Client: The target is bacterial translation initiation factor IF-1: MSRDDLIQLDGTVVEVLTDGNFKVETDTGQALLARLAGKLRKFRIRVILGDRVTVGVSPYDPSHGLILHRHREDNRGPAGPPPRRGNRR

The starting nanobody is: QVQLVESGGGLVQAGDSLRLSCAASGRTSSILAMGWFRQAPGKERERVASINVQNGRTDYADSVKGRFTISRDNAKRTLYLQMNTLKPEDTAVYYCAALFSDLRVYWGQGTQVTVSS

Here is the predicted structure of the unmutated complex.
């Protein structure tokens, strides 16, 4: 599955699994199993429970995908502390 | 049941434009995303462009950025691909695809685009 074959969806990480897998729930309720794309691993982007993400899915196996981007609610930075809910400093 | 029917393909010269259409019929209320894919002879099918139906975000293959535009008309349940500045490398069968809320993907029959130099 190459990055050029992916359809992009938005969702939320609802479970962090073993071996670098994540369960992502799309904005309309679909559950996907996803791994970090190489770009995110290269830039050491940490993805945790509750993060908003863009997931690329193959049209040939759309229940599995790659997390392509982590969306930011605030300025937490890559590989930083867990996000804070609702707080601004 | 969903059917996707492409139209608008043809034989054109390098530099020309074409507009592909994909008419969706049947039960279309649960489409999450749609896209255009293409397959040249002897190559794997590749994504050309996609659109997230929920928020309208588009994404393009690097090879077509700035030349192709994907769009959708929700009222007519039609997906479009405007292809400008066509090159011989764009020669392929172009397929419309739709990803549904049950994570099934439906494909159209394909439409041939041939760009001569």
């Amino acid at each position: 599955m190459s990055r050029d074959d992916l359809i992009q969806l938005d969702g939320t990480v609802v479970e962090v699994l073993t071996d670098g897998n994540f369960k992502v729930e799309t904005d309309t309720g679909q559950a996907l199993l996803a791994r970090l794309a190489g770009k995110l691993r290269k830039f050491r982007i940490r993805v945790i429970l509750g993060d908003r993400v863009t997931v690329g899915v193959s049209p040939y196996d759309p229940s599995h995908g790659l997390i392509l981007h982590r969306h930011r609610e605030d300025n937490r930075g890559p590989a930083g502390p867990p996000p804070r809910r609702g707080n601004r400093r | 049941q969903v059917q996707l029917v492409e139209s608008g393909g043809g034989l054109v010269q390098a530099g020309d434009s074409l507009r592909l259409s994909c008419a969706a019929s049947g039960r279309t209320s649960s489409i999450l995303a749609m896209g255009w894919f293409r397959q040249a002879p002897g190559k794997e099918r590749e994504r050309v462009a996609s659109i997230n139906v929920q928020n309208g975000r588009t994404d393009y293959a690097d090879s077509v950025k700035g030349r192709f535009t994907i769009s959708r008309d929700n009222a007519k349940r039609t997906l479009y691909l405007q292809m400008n500045t066509l090159k011989p490398e764009d020669t392929a069968v172009y397929y419309c695809a739709a990803l549904f809320s049950d994570l099934r993907v439906y494909w159209g029959q394909g439409t041939q685009v041939t760009v001569s130099s």

How does it sit?

Consultant: With each chain numbered sequentially, binder Leu32, Phe37, Leu99, Leu103, Val105 and Trp107 cover a largely nonpolar patch including target Ile7, Leu9, Pro59 and Pro62. CDR2 makes polar contacts with target Gln8 and Asp10. All structures and outcomes here are computed predictions, untested by experiment.

Client: What about asparagine in place of Ser101, isoleucine in place of Leu103 and alanine in place of Val105?

Consultant: The predicted effect is strongly negative. The original residues touch target Gln30, Leu32, Pro59, Pro62 and Ser63. No reliable pose emerges, and no single swap can be blamed.

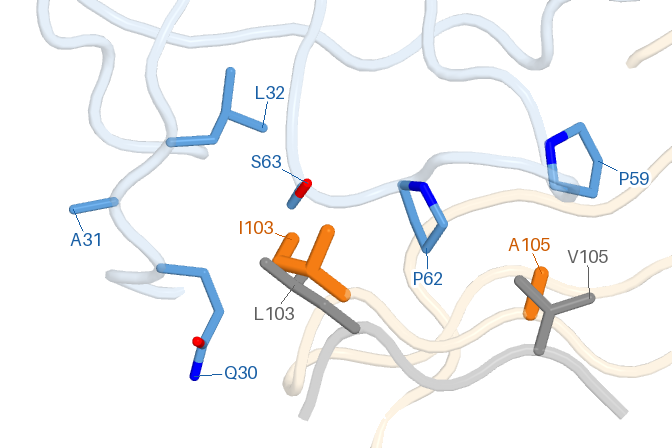
Swaps to Ile103 and Ala105 near target Leu32 and Pro59, with old side chains gray, new ones orange and target residues blue. These views use one predicted model apiece and draw its polar contacts as dashes; the text goes by what most predictions agree on, which may be fewer bonds.

Client: And tyrosine in place of Ser50?

Consultant: Predicted affinity is much lower. Serine only grazes target Leu6 and Gln8. The variant's placement is uncertain, but a ring may not fit there.

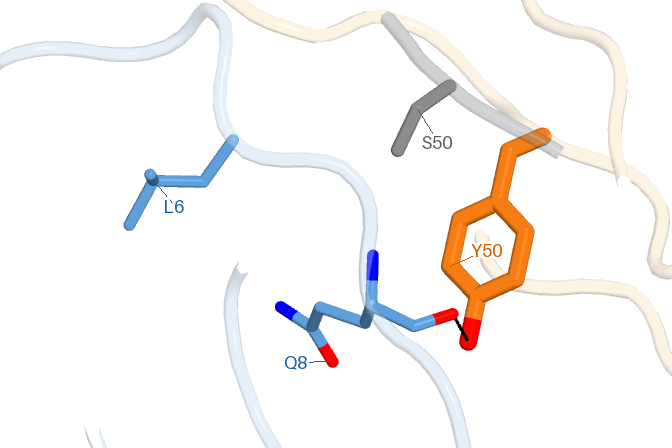
Tyrosine in place of Ser50, near target Leu6 and Gln8.

Client: Phenylalanine in place of Leu32, glycine in place of Asn55 and isoleucine in place of Val105?

Consultant: That is predicted to bind far worse, with no dependable pose. Glycine cannot keep asparagine's hydrogen bond to target Asp10, and the larger side chains may crowd target Leu9 and Pro59.

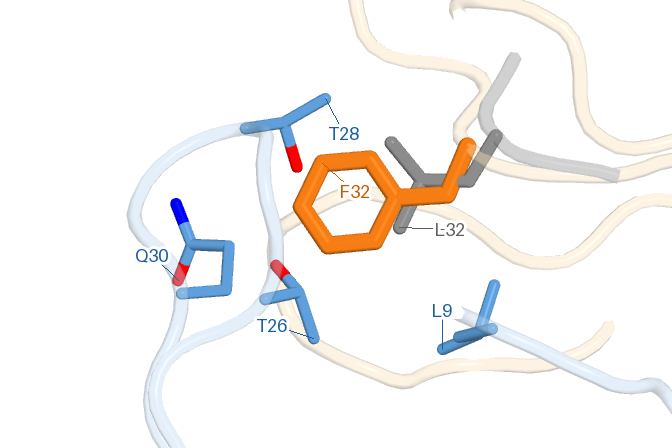
Phenylalanine in place of Leu32, near target Leu9 and Thr28.

Client: Threonine in place of Val105?

Consultant: The predicted effect is positive, making this the running best. Valine rests against target Pro59 and Pro62. Threonine, similar in shape, keeps the Pro59 contact and hydrogen-bonds to that residue's backbone, which probably explains the gain.

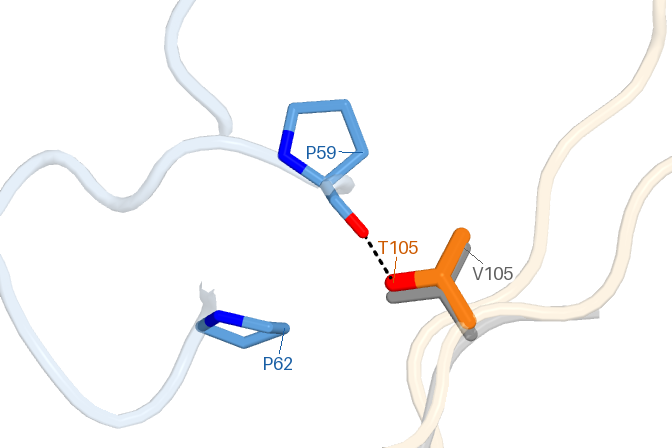
Threonine in place of Val105, near target Pro59 and Pro62.

Client: Valine in place of Asp59, arginine in place of Leu99 and isoleucine in place of Thr105?

Consultant: Predicted affinity is far lower, and the pose is unresolved. The swaps remove side chains that hydrogen-bond to target Gln8 and Pro59, and may push a charge against nonpolar target Ile7 and Leu9.

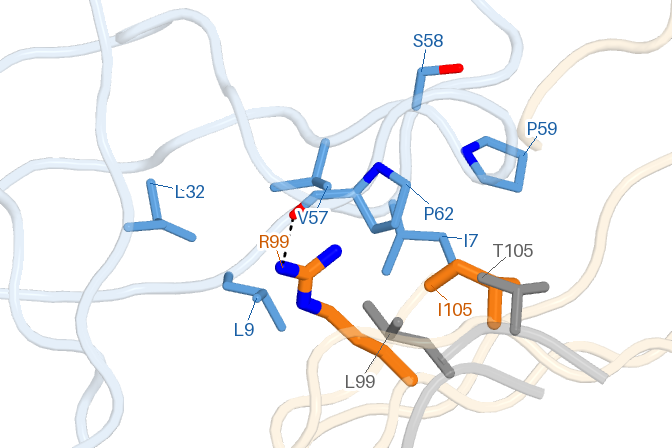
Swaps to Arg99 and Ile105 near target Ile7, Leu9 and Pro59.

Client: Arginine in place of Gln54, with isoleucine in place of Thr105?

Consultant: The pair is predicted to bind much worse. Arginine still touches target Thr28, and isoleucine target Pro59, but the backbone hydrogen bond disappears, as does binder Trp107's contact with target Tyr60. Either loss may matter.

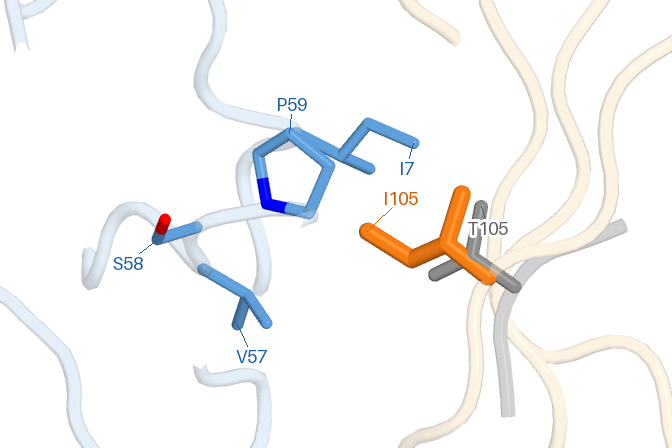
The swap to Ile105 near target Pro59, with the old binder overlaid on the new pose.

Client: What does tyrosine in place of Leu99 do?

Consultant: Its predicted effect is strongly negative. Leucine nestles among target Ile7, Leu9 and Pro62. Tyrosine yields no trustworthy pose, perhaps being too bulky and polar for that spot.

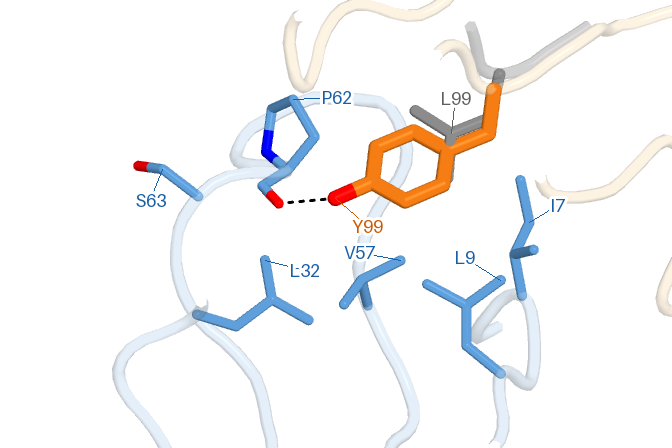
Tyrosine in place of Leu99, near target Ile7, Leu9 and Pro62.

Client: Threonine in place of Ser50, arginine in place of Asn55 and glutamine in place of Ser101?

Consultant: Predicted affinity is higher, and all three join the running best. Thr50 reaches target Ile7, where serine had no steady contact, and Gln101 leans on target Gln30. Arg55 trades a hydrogen bond to target Asp10 for packing there and a salt bridge to target Asp27, despite nearby target Arg52. Binder Asn52 and Gln54 gain hydrogen bonds, while Phe37 and Arg47 each lose a contact. The trial cannot apportion credit.

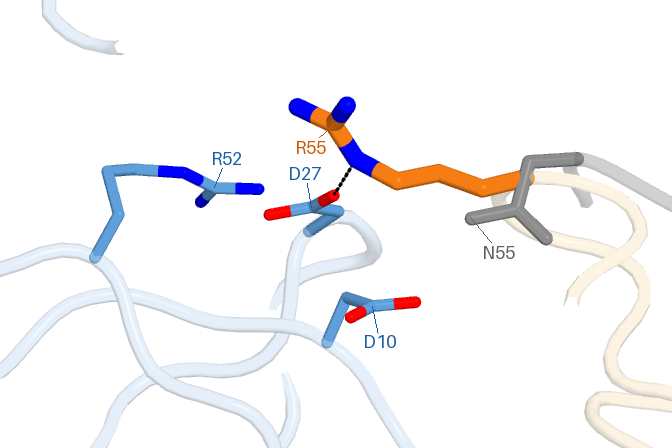
Arginine in place of Asn55, near target Asp10, Asp27 and Arg52.

Client: Proline in place of Asn52?

Consultant: It is predicted to bind far worse. Asparagine hydrogen-bonds to target Asp10 and the target's Gln8 backbone. Proline cannot donate such bonds and may distort the loop, though its pose is uncertain.

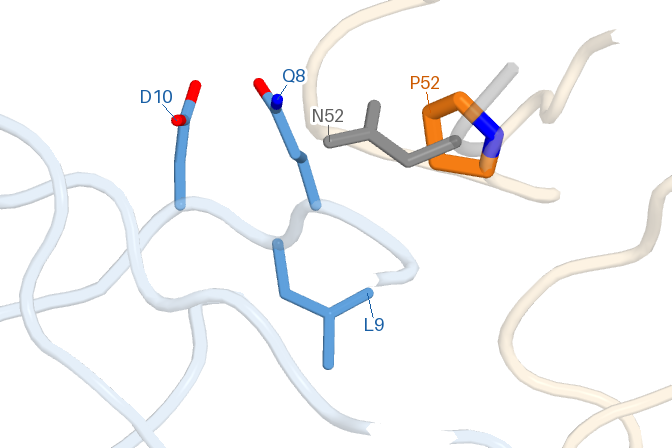
Proline in place of Asn52, near target Gln8 and Asp10.

Client: Glycine in place of Ala33, asparagine in place of Arg55 and valine in place of Thr105?

Consultant: The predicted effect is strongly negative. Binder position 33 makes little contact either way. The two reversions regain contacts with target Asp10 and Pro62 but surrender the Asp27 salt bridge and Pro59 hydrogen bond, plausibly a poor trade. Binder Arg47 and Asn52 also lose hydrogen bonds.

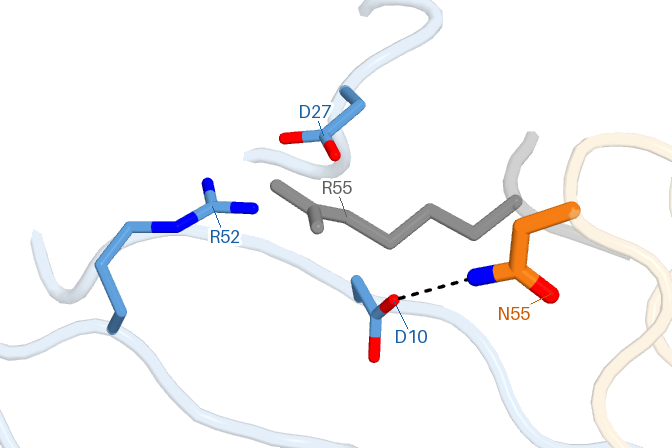
Asparagine in place of Arg55, near target Asp10 and Asp27.

Client: Phenylalanine in place of Leu32 and lysine in place of Arg55?

Consultant: Predicted affinity is much lower, without a settled pose. Lysine keeps the charge that pairs with target Asp27, so I suspect the ring crowds target Leu9 and Gln30, but neither swap is isolated.

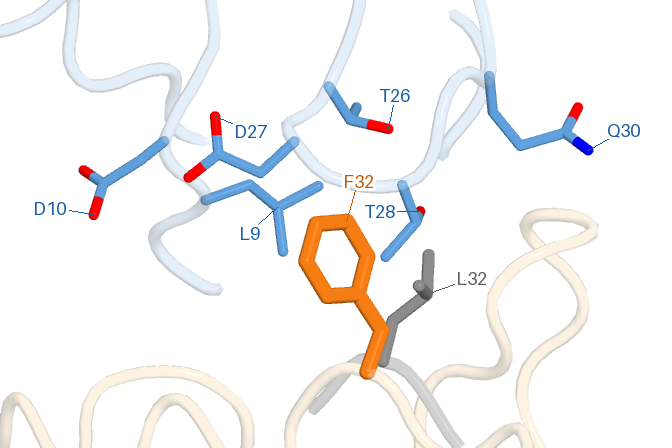
Phenylalanine in place of Leu32, near target Leu9 and Gln30.

Client: Arginine in place of Leu32 and tryptophan in place of Leu99?

Consultant: This is predicted to bind far worse. Both leucines touch target Leu9, where charge or bulk may be unwelcome, although no reliable pose confirms that.

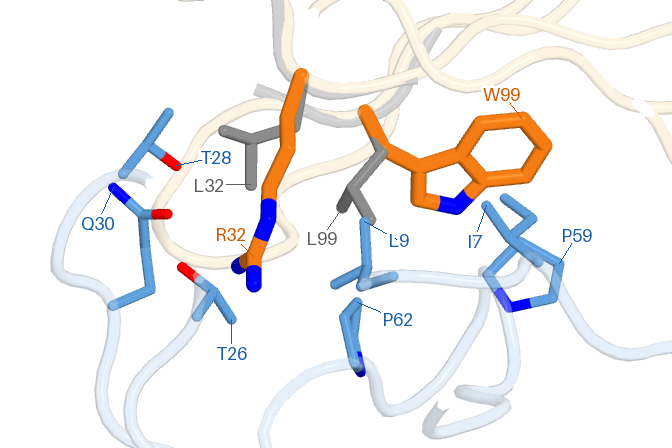
Swaps to Arg32 and Trp99 near target Leu9, overlaid on the earlier design's pose.

Client: Histidine in place of Arg57 and glutamate in place of Leu99?

Consultant: The predicted effect is sharply negative, leaving the placement unclear. Histidine probably forfeits arginine's salt bridge to target Asp10, and glutamate brings charge to a nonpolar patch.

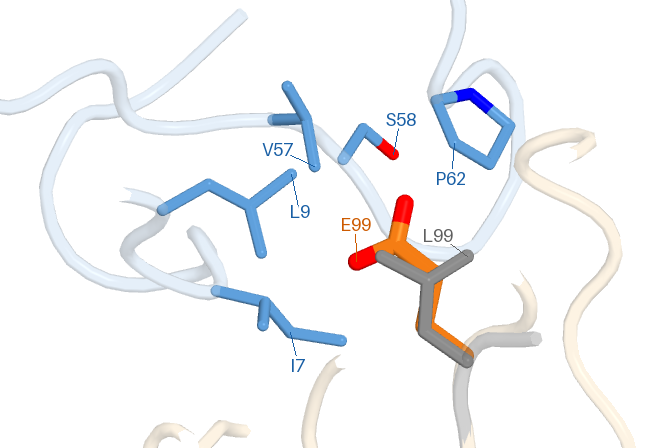
The swap to Glu99 near target Ile7 and Leu9, overlaid on the earlier design's pose.

Client: Isoleucine in place of Leu32 and serine in place of Gln101?

Consultant: This is predicted to bind better, and both enter the running best. Isoleucine keeps target Leu9 and Gln30 and adds Thr28, while serine retains only a light touch on Gln30. Binder Gln54 gains contacts with target Leu9, Thr26 and Thr28, suggesting a snugger fit, though neither swap alone earns the credit.

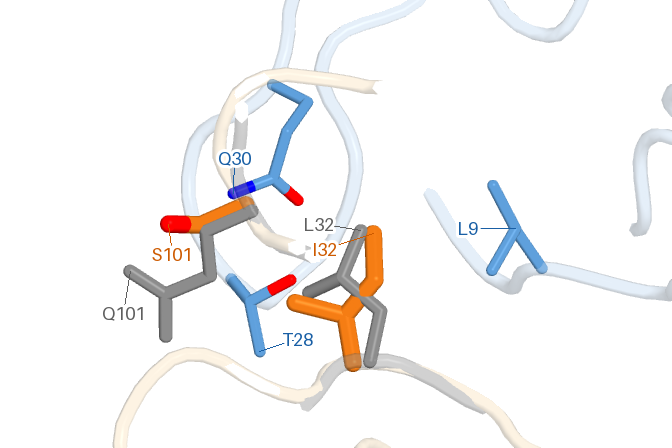
Swaps to Ile32 and Ser101 near target Leu9, Thr28 and Gln30.

Client: Proline in place of Arg57 and tyrosine in place of Leu99?

Consultant: Predicted affinity is far lower, with no convincing pose. Proline removes the side chain contacting target Gln8, Asp10 and His71, and this tyrosine is already unfavorable alone.

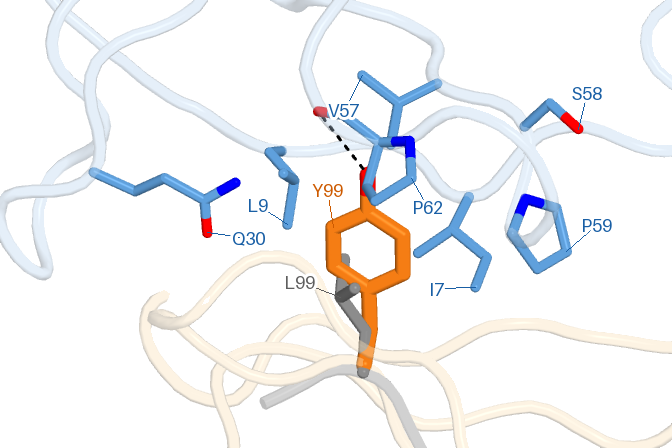
Tyrosine in place of Leu99, near target Ile7 and Pro62.

Client: Aspartate in place of Arg55, leucine in place of Asp59 and leucine in place of Ser101?

Consultant: The trio is predicted to bind much worse. Its pose is doubtful, but aspartate may repel target Asp10 and Asp27, and Leu59 cannot keep the hydrogen bond to target Gln8.

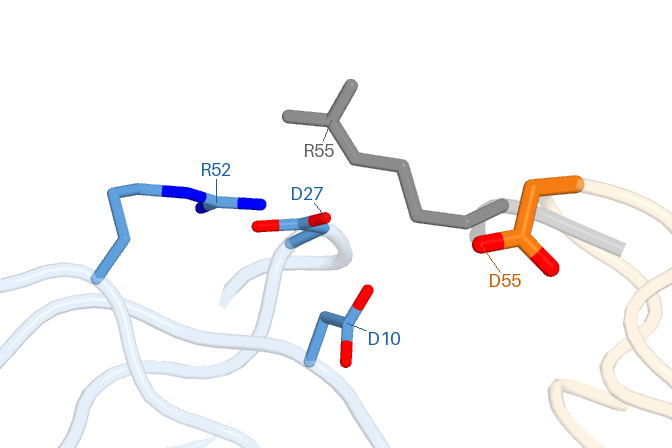
Aspartate in place of Arg55, near target Asp10 and Asp27.

Client: Asparagine in place of Gln54 and isoleucine in place of Thr105?

Consultant: The predicted effect is strongly negative. The shorter asparagine still touches target Thr28 but loses hydrogen bonds to it, Thr26 and the Asp10 backbone. Isoleucine adds contact with target Ile7 but loses the Pro59 hydrogen bond. Packing apparently does not compensate.

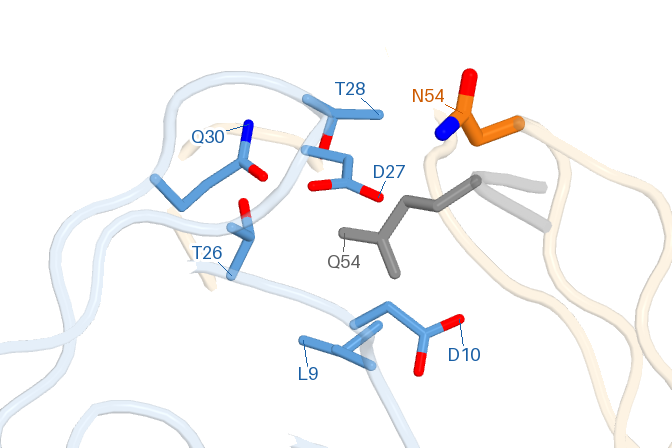
Asparagine in place of Gln54, near target Asp10, Thr26 and Thr28.

Client: Asparagine in place of Ser101?

Consultant: Predicted affinity is about unchanged, so the running best keeps serine. A glancing contact with target Gln30 becomes a hydrogen bond from the binder's backbone, without evident benefit.

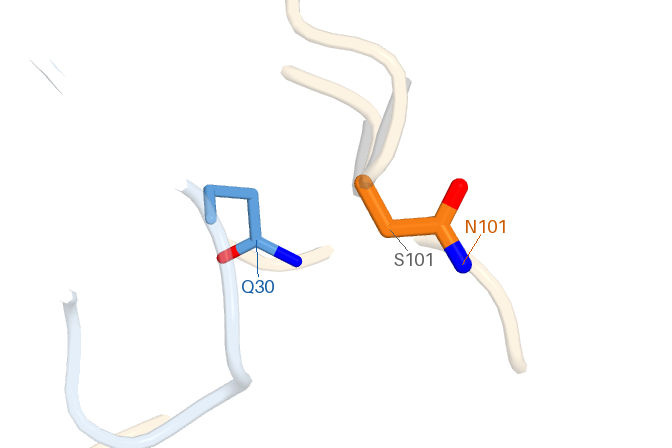
Asparagine in place of Ser101, near target Gln30.

Client: Serine in place of Arg55, glutamate in place of Asp59 and threonine in place of Leu103?

Consultant: That is predicted to bind far worse, with no clear pose. Serine cannot form the salt bridge to target Asp27, glutamate may overreach target Gln8, and threonine offers less nonpolar surface to target Leu32 and Pro62.

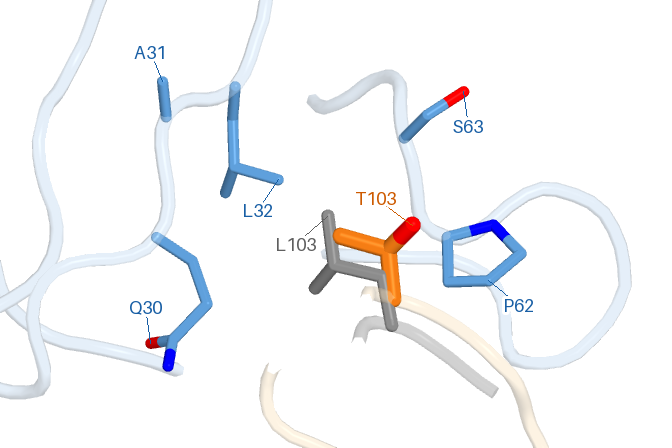
Threonine in place of Leu103, near target Leu32 and Pro62.

Client: Which design is best overall?

Consultant: The one carrying Ile32, Thr50, Arg55 and Thr105, predicted to bind far better than the start, with a confidently modelled interface: QVQLVESGGGLVQAGDSLRLSCAASGRTSSIIAMGWFRQAPGKERERVATINVQRGRTDYADSVKGRFTISRDNAKRTLYLQMNTLKPEDTAVYYCAALFSDLRTYWGQGTQVTVSS

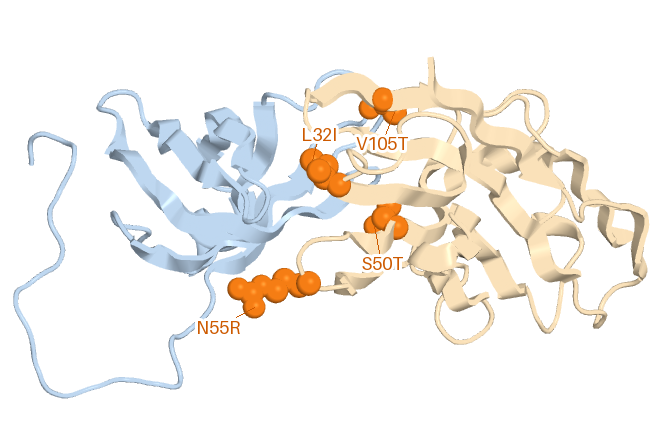
The final complex, with the target pale blue, the binder pale orange and changed side chains as orange spheres.

Client: What does this target want from a binder?

Consultant: The predictions favor medium aliphatic side chains at binder positions 32, 99 and 103 over the patch around target Leu9 and Pro62. Beside target Pro59, they favor binder Phe37 and Trp107 for packing and Thr105 for a hydrogen bond to the target backbone.

In CDR2, they favor a small residue at 50, hydrogen bonding from Asn52, Gln54 and Asp59, and arginines at 55 and 57 facing target Asp27 and Asp10. Binder position 101 seems tolerant of polar alternatives.

They disfavor tyrosine at binder 50 or 99 and proline at 52. Combined swaps also caution, less conclusively, against rings or charges at 32 and 99, shortening Gln54, and losing the hydroxyl at 105.